# Residue swaps in a minibinder against a winged helix-turn-helix regulator

The target is a winged helix-turn-helix transcriptional regulator from Bacillales.

Target sequence: MEKTQIVHTREQLKAISDPLRVQLLVLLIEKEYTGQQLSEILEIPRSKVHYHLKALEKVNFIQLIREEVKGGTVQKFYRAVALSFLPGIELFPYADEISQANRMALIKTIDRVKERVFNAPSKAFFEDDKFGTSMIQAEVNLTKDQFEKITNKINELFDEIILMEKENKSNLNTRMYYLGSFGFEITNAFFRE

Starting binder: MKELIKELERLAKILVNGKDLSSLENHRIITEYAKLYQKIFREYYNNDDLIVGPFGFKTIVSD

A model of the two together, with the target as the first chain:
């Protein structure tokens, strides 16, 4: 699996404009799955999953990793071709479609965060240590330049997190944490002052 | 603009051929790609106030 792919064509962009295809791609970034497994996870018919997997494969967003013969049935395992997908310059004329794809990717990523919370061990939310979870949100008025400055600081924080994990390669006293960051412009505040 | 597009394509080539990039190197290059992409995009539409990022998201996986 590659780390990054560049999306060059409108056909590729259209493939990730469909909510179900984005959902499938997000799952296949995490690990390999068969169409049957995806059908069970998403609670949709296998034929519908197969249709959308073909569409993703056609535009080279997923690849066949291996096949297994199990009880006379061939099971095809797919995986995303990359961890990250970025637009190329060829997509500049399609700004609205890029925006829609970005929105859908964020929505489906948030769905995966919900799944992680649902499956987290009870102790993640029970222990009296205030550092067991981190739940911080804000609705704030910033300039464009202030927002970009904050985004750069968050990127630097993730640089530090990667370096900390690298230092722990031989450390057996670690726990697995999920860490994510989201920030985007909103129209109306939900929080009241 | 032509020079900025050439640099964006250089970064794209590093990323696409970056099977052996560390997670840190990949994250930093994606960040630079996204900044440059937005800069060129603003020039393309002649609007310095536009905010656009690359679609998708940055996934950091352990090396």
């Amino acid at each position: 699996m590659e780390k990054t792919q560049i999306v060059h064509t409108r056909e590729q962009l259209k493939a990730i404009s469909d909510p179900l295809r984005v959902q499938l791609l997000v799952l296949l970034i995490e690990k390999e799955y068969t169409g049957q497994q995806l059908s069970e996870i998403l609670e949709i018919p296998r034929s519908k999953v197969h249709y959308h997997l073909k569409a993703l494969e056609k535009v080279n967003f997923i690849q066949l990793i291996r096949e297994e013969v199990k009880g006379g049935t061939v099971q095809k395992f797919y995986r995303a071709v990359a961890l990250s997908f970025l637009p190329g310059i060829e997509l500049f004329p399609y700004a609205d479609e890029i925006s829609q794809a970005n929105r859908m990717a964020l929505i489906k990523t948030i769905d995966r965060v919900k799944e992680r919370v649902f499956n987290a061990p009870s102790k993640a939310f029970f222990e009296d240590d205030k550092f067991g979870t981190s739940m911080i949100q804000a609705e704030v008025n910033l300039t464009k330049d202030q927002f970009e400055k904050i985004t750069n600081k968050i990127n630097e924080l993730f640089d530090e997190i990667i370096l900390m994990e690298k230092e722990n390669k031989s450390n057996l006293n670690t726990r697995m944490y999920y860490l994510g960051s989201f920030g985007f412009e909103i129209t109306n505040a939900f929080f009241r002052e | 603009m032509k020079e900025l597009i050439k640099e964006l394509e250089r970064l794209a080539k590093i990323l696409v051929n970056g099977k052996d990039l560390s997670s840190l190197e990949n994250h930093r290059i994606i960040t630079e790609y996204a900044k440059l992409y937005q800069k060129i995009f603003r020039e393309y539409y002649n609007n310095d106030d536009l905010i656009v990022g690359p679609f998708g998201f940055k996934t950091i996986v352990s090396d």

All structures and changes in binding described here are computed predictions, and none has been checked by measurement.

1. The first swap is Gly56Phe, in the binder's C-terminal loop, where glycine makes only a backbone hydrogen bond to the target's Asn102. Carrying it, the binder is predicted to attach more firmly, and this design becomes the reference. The new ring settles among the target's Val7, Leu13, Ile16, Phe85, Leu86, Pro87, Leu91, Ile98 and Ala101, displacing the binder's Phe55 from part of that pocket. Its backbone also hydrogen-bonds to the target's Phe85. Position 56 probably lets the loop fill this hydrophobic pocket while pairing with the strand beside it.

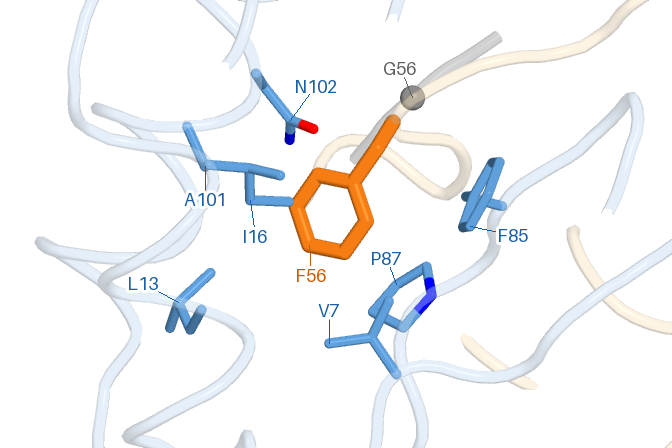
Gly56Phe, with the old residue in gray, the new one in orange, and the target's Val7, Leu13, Ile16, Phe85, Pro87, Ala101 and Asn102 in blue. Dashes in these pictures mark polar contacts in a single prediction; some don't hold up in repeat predictions, and the text doesn't count them.

2. Ala12Gln and His27Ile come together. Ala12, in the first helix, touches the target's Ile6, while His27, in the second, lies against its Asn155, Phe158, Asp159 and Ile162 and hydrogen-bonds to the Asn155 backbone. In simulations, this variant is predicted to bind less favorably than the reference and is set aside. Gln12 still reaches Ile6, but Ile27 keeps only Ile162. Isoleucine's side chain cannot hydrogen-bond, which may explain the loss, though the swaps are not tested separately.

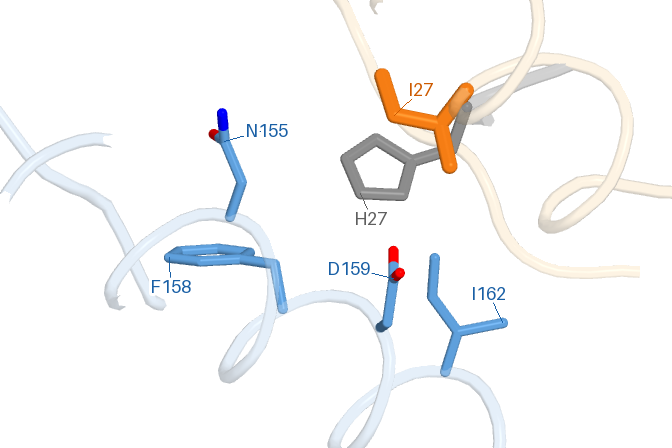
His27Ile beside the target's Asn155, Phe158, Asp159 and Ile162.

3. Leu24Tyr and Tyr45Phe both alter the second helix. Leu24 rests on the target's Asp159, Ile162 and Leu163, and Tyr45 touches its Ala95 and hydrogen-bonds to its Phe92 backbone. From what the model says, the pair likely has little effect on binding, so the reference stays. Tyr24 loses Ile162, and Phe45, lacking a hydroxyl, only grazes Phe92. A new salt bridge from the binder's Asp63 to the target's Lys3 may offset these losses.

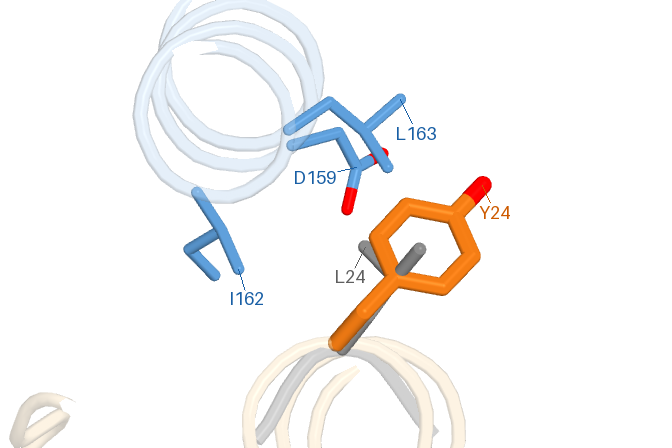
Leu24Tyr with the target's Asp159, Ile162 and Leu163.

4. Leu50Ala and Pro54Ala trim the C-terminal loop. Leu50 has no lasting contact with the target, and Pro54 only brushes its Leu86 and Pro87. With both swaps, the binder is expected to hold more firmly, and this becomes the reference. The alanines add no contacts, so the local picture does not explain the gain. Removing proline's constraint may let the loop settle differently: the binder's Lys58 now hydrogen-bonds to the target's Asn155.

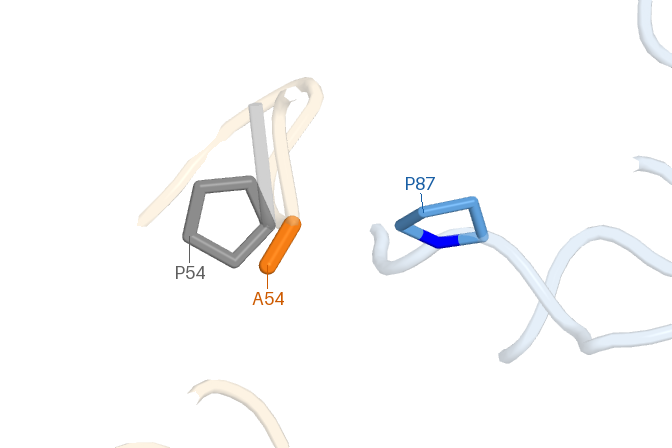
Pro54Ala next to the target's Pro87.

5. Lys35Ala removes a second-helix side chain that skims the target's Asn152, and Val52Ile enlarges a loop residue resting on its Ile98. In the simulated complex, the variant is predicted to bind about as favorably as the reference and is not kept. Ala35 makes no stable contact, Ile52 adds the target's Ala95, and the binder's Asp49 loses a salt bridge to the target's Lys144. These small changes may simply cancel.

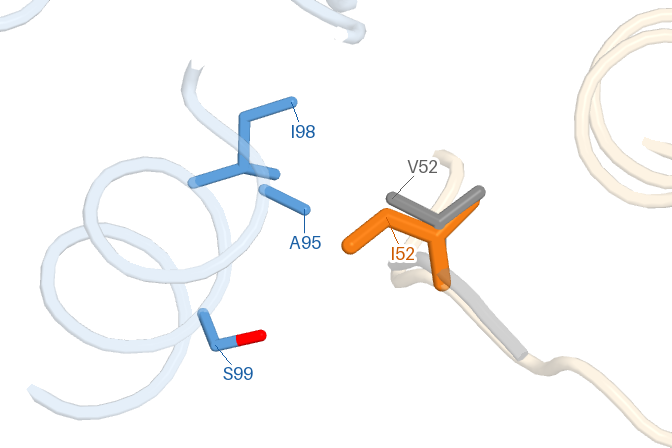
Val52Ile near the target's Ala95, Ile98 and Ser99.

6. Ile51Thr, Gly53Ala and Lys58Arg all fall in the C-terminal loop. Ile51 leans on the target's Lys144, Gly53 lightly touches its Pro87, Ile98 and Asn102, and Lys58 hydrogen-bonds to its Asn155. According to the model, the combination likely enhances binding, and it becomes the reference. Thr51 and Arg58 keep their predecessors' partners, while Ala53 fits against Asn102, which also gains a hydrogen bond from the binder's Phe55 backbone. Alanine may steady the loop by being less flexible than glycine, but no single swap can take the credit.

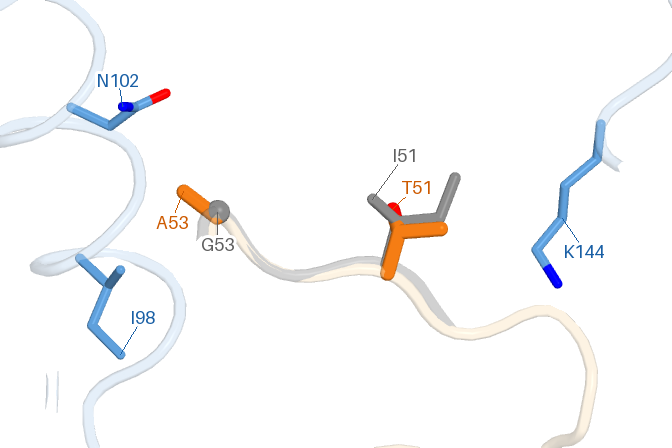
Gly53Ala and Ile51Thr with the target's Ile98, Asn102 and Lys144.

7. Phe55Gln replaces a loop residue whose one steady contact is now that backbone bond to the target's Asn102. Carrying it, the binder is predicted to attach with about equal firmness, and the reference is unchanged. Gln55 keeps the bond, which needs no particular side chain. With Phe56 in the pocket, the ring at 55 appears dispensable.

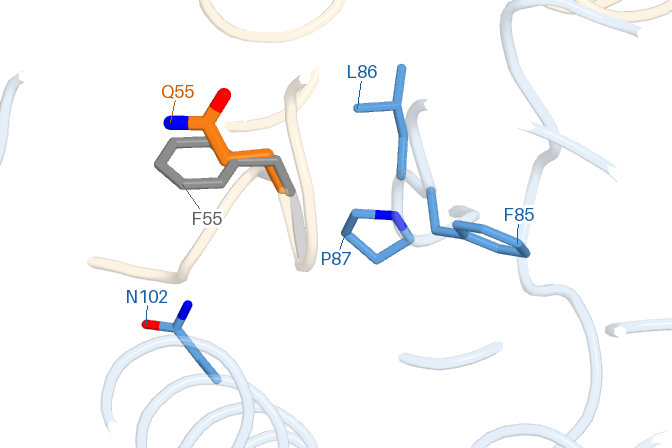
Phe55Gln alongside the target's Phe85, Leu86, Pro87 and Asn102.

8. The next swaps are Leu21Glu and Ile30Asn. Leu21, between the helices, hydrogen-bonds through its backbone to the target's Lys3, and Ile30, in the second helix, sits against its Leu86. From simulations, the variant is expected to bind less favorably than the reference and is dropped. Glu21 keeps the backbone bond, but Asn30 trades Leu86 for a hydrogen bond to the target's Thr4. A polar amide is probably a poor substitute for that hydrophobic contact, although Glu21 may contribute too.

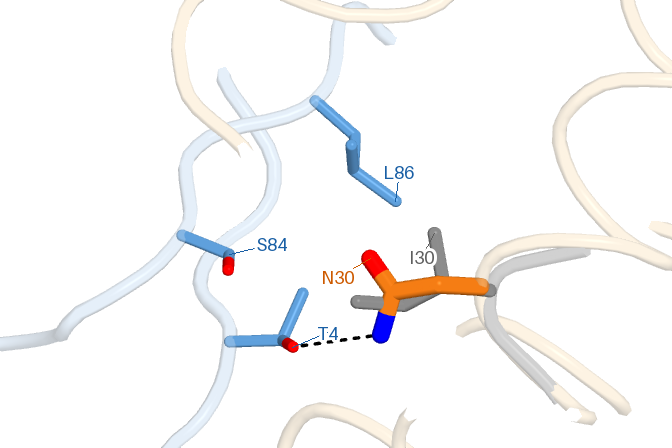
Ile30Asn among the target's Thr4, Ser84 and Leu86.

9. Phe55Gln is paired with Val61Pro, near the end of the loop. Phe55 has its backbone bond to the target's Asn102, and Val61 lies on its Leu83. The model suggests that binding is essentially unaffected, so neither swap is carried forward. Gln55 now makes only glancing contacts, and Pro61 moves to the target's Lys3. The binder's Arg58 loses its bond to the target's Asn155 while His27 gains one to the target's Asp159, possibly an even trade.

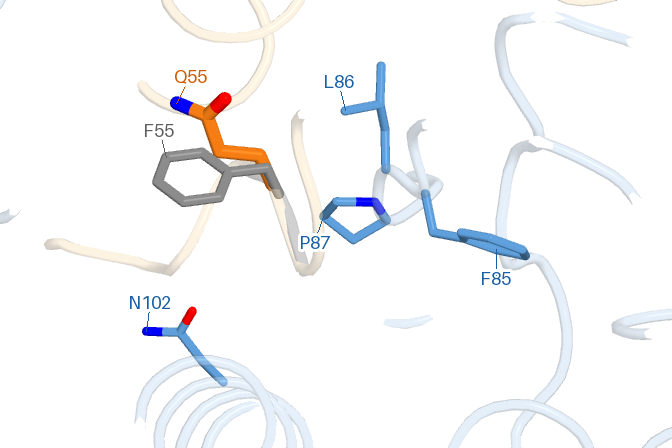
Phe55Gln, from the variant with Val61Pro, near the target's Phe85, Leu86, Pro87 and Asn102.

10. Glu9Lys and Asp20Ser accompany Phe55Gln. Glu9, in the first helix, and Asp20, between the helices, have no regular partner on the target, while Phe55 has its Asn102 bond. With these swaps, the binder is expected to hold about as firmly, and the reference stands. Lys9 just reaches the target's Ile89, Ser20 stays clear, and Gln55 keeps the bond. Changes of charge this far toward the margins seem to matter little.

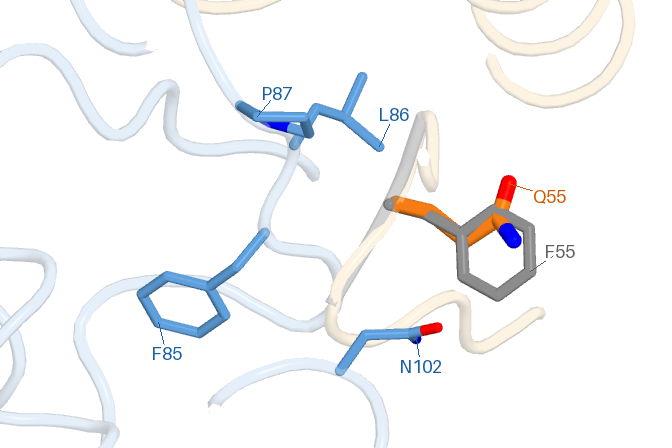
Phe55Gln, from the variant with Glu9Lys and Asp20Ser, beside the target's Phe85, Leu86, Pro87 and Asn102.

11. Val16Arg changes a first-helix residue nestled against the target's Ile6, and Arg28Glu changes a second-helix residue salt-bridged to its Asp159. In the simulated complex, the variant is predicted to bind less favorably than the reference and is discarded. Arg16 only skirts the target's Glu2, Thr4, Ile6 and His8, and Glu28 puts a negative charge next to Asp159. Either the lost hydrophobic fit or the switch from attraction to repulsion could be responsible.

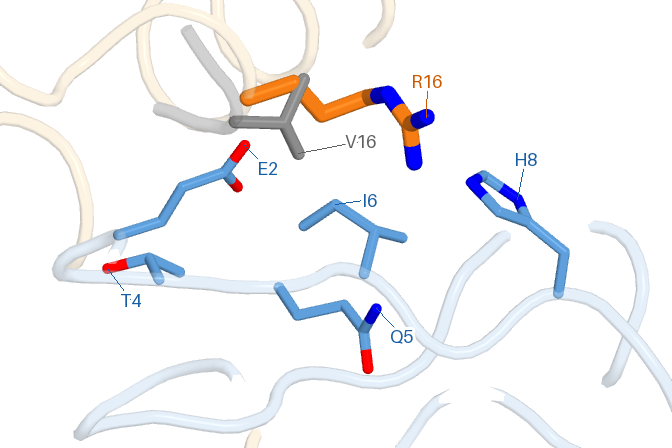
Val16Arg by the target's Glu2, Thr4, Gln5, Ile6 and His8.

12. Asp20Ser and Phe55Gln are combined with Asn26Thr. Asp20 makes no steady contact, Phe55 bonds to the target's Asn102, and Asn26, in the second helix, touches its Lys3 and hydrogen-bonds to its Thr4. From what the model says, binding likely stays about the same, as does the reference. Ser20 remains free, Gln55 loosens, and Thr26 keeps Lys3 but gives up Thr4. That hydrogen bond may be worth little, or Phe56 may compensate through added contact with the target's Leu91 and Asn102.

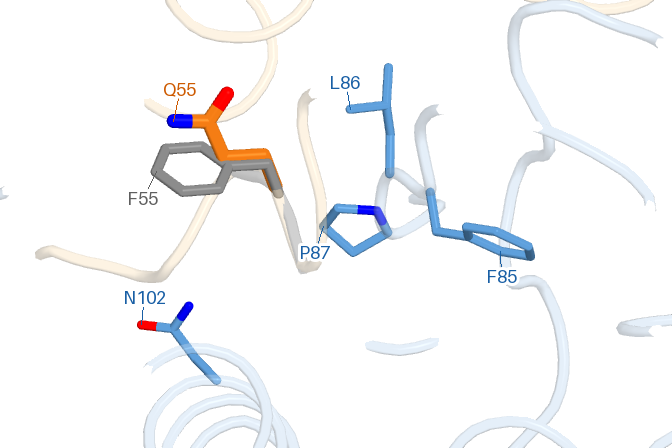
Phe55Gln, from the variant with Asp20Ser and Asn26Thr, with the target's Phe85, Leu86, Pro87 and Asn102.

13. Phe56Gly restores the starting residue at the loop position that occupies the target's hydrophobic pocket and pairs with its Phe85 backbone. Carrying it, the binder is predicted to attach far less firmly, so the reference keeps Phe56. Glycine offers only a backbone bond to the target's Asn102, and the binder's Phe55 does not reclaim the pocket. Since this swap stands alone, it strongly suggests that the buried ring anchors the loop.

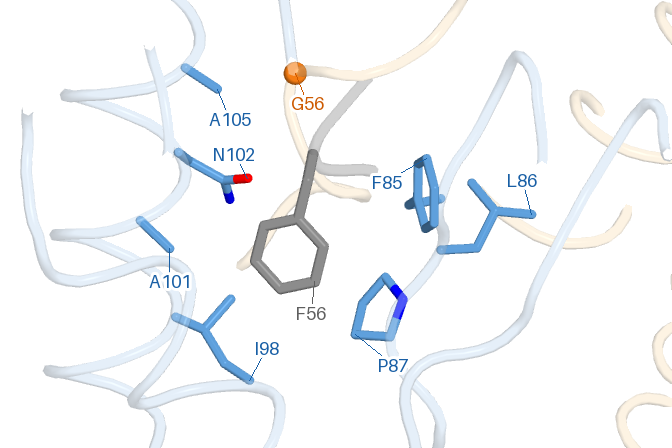
Phe56Gly with the target's Phe85, Leu86, Pro87, Ile98, Ala101, Asn102 and Ala105.

14. Leu24Ser comes with Phe56Lys. Leu24 covers the target's Asp159, Ile162 and Leu163, and Phe56 fills the pocket. From simulations, this variant is expected to bind far less favorably than the reference and is not adopted. Ser24 hardly reaches its former partners, and Lys56 rests only on the target's Asn102. Burying a charge among hydrophobic residues is costly, which probably keeps lysine out. Given step 13, losing the ring could account for much of the drop, with Ser24's share unknown.

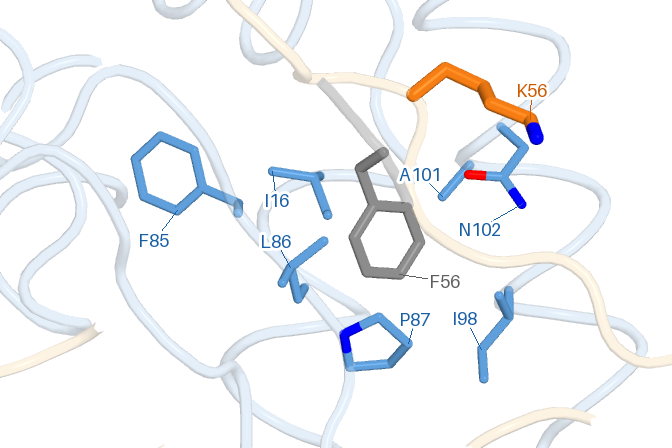
Phe56Lys with the target's Ile16, Phe85, Leu86, Pro87, Ile98, Ala101 and Asn102.

15. Ser23Trp and Ile40Phe in the second helix join Thr51Asp in the loop. Ser23 grazes the target's Lys3 and Ile162, Ile40 meets its Phe92, and Thr51 leans on its Lys144. The model indicates that the set likely diminishes binding greatly, and the reference stays. Trp23 lies against the target's Lys3 and Leu83, Phe40 adds its Ile89, and Asp51 all but leaves Lys144 despite their opposite charges. The bulky rings may disturb the fit, since the binder's Tyr33 loses the target's Ile6, but the contacts do not clearly explain so large a drop.

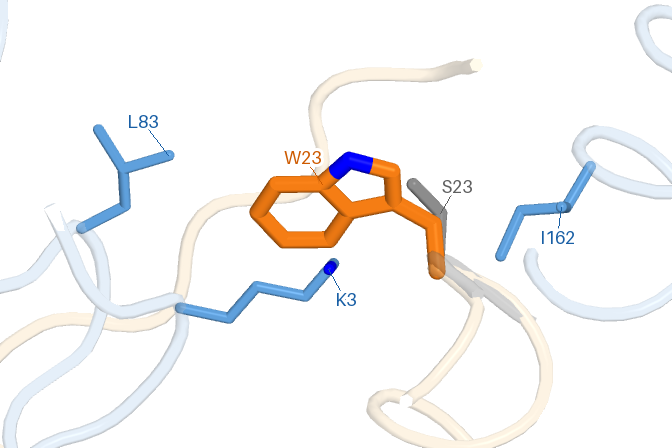
Ser23Trp near the target's Lys3, Leu83 and Ile162.

The best design is the reference from step 6, carrying Leu50Ala, Ile51Thr, Gly53Ala, Pro54Ala, Gly56Phe and Lys58Arg. It is predicted to bind far better than the starting binder, with a confidently modelled interface.

Final binder: MKELIKELERLAKILVNGKDLSSLENHRIITEYAKLYQKIFREYYNNDDATVAAFFFRTIVSD

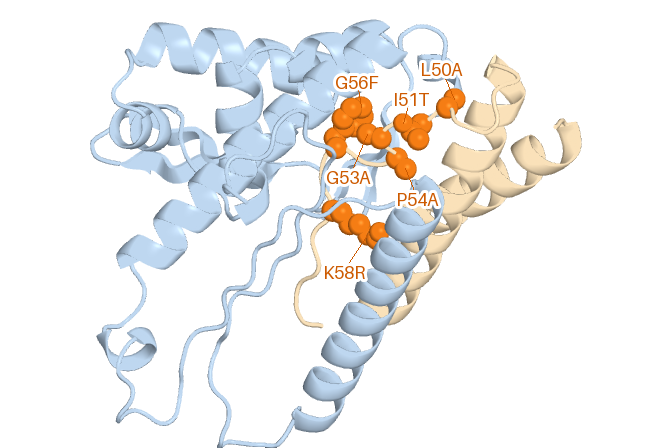
The whole final complex, with the target in pale blue, the binder in pale orange, and side chains that differ from the start as orange spheres.

Above all, the predictions favor phenylalanine at binder position 56, filling the pocket around the target's Val7, Leu13, Ile16 and Phe85. Beside it, the untested Phe57 covers the target's Leu25, Val26 and Ile29, and both residues pair with the Phe85 backbone. Alanines at 53 and 54 suit this loop, as parts of combined swaps, while position 55 tolerates glutamine. On the helices, also untested, the binder's Tyr37, Phe41 and Tyr44 gather around the target's Phe92.

Evidence from paired swaps favors keeping hydrophobic side chains at binder positions 16, 24 and 30, histidine at 27 by the target's Asn155, and a positive charge at 28 facing its Asp159. The predictions argue against glycine or lysine at 56 and, less certainly, against an acid at 28, polar replacements at the hydrophobic contacts, and large rings at 23 and 40 combined with aspartate at 51.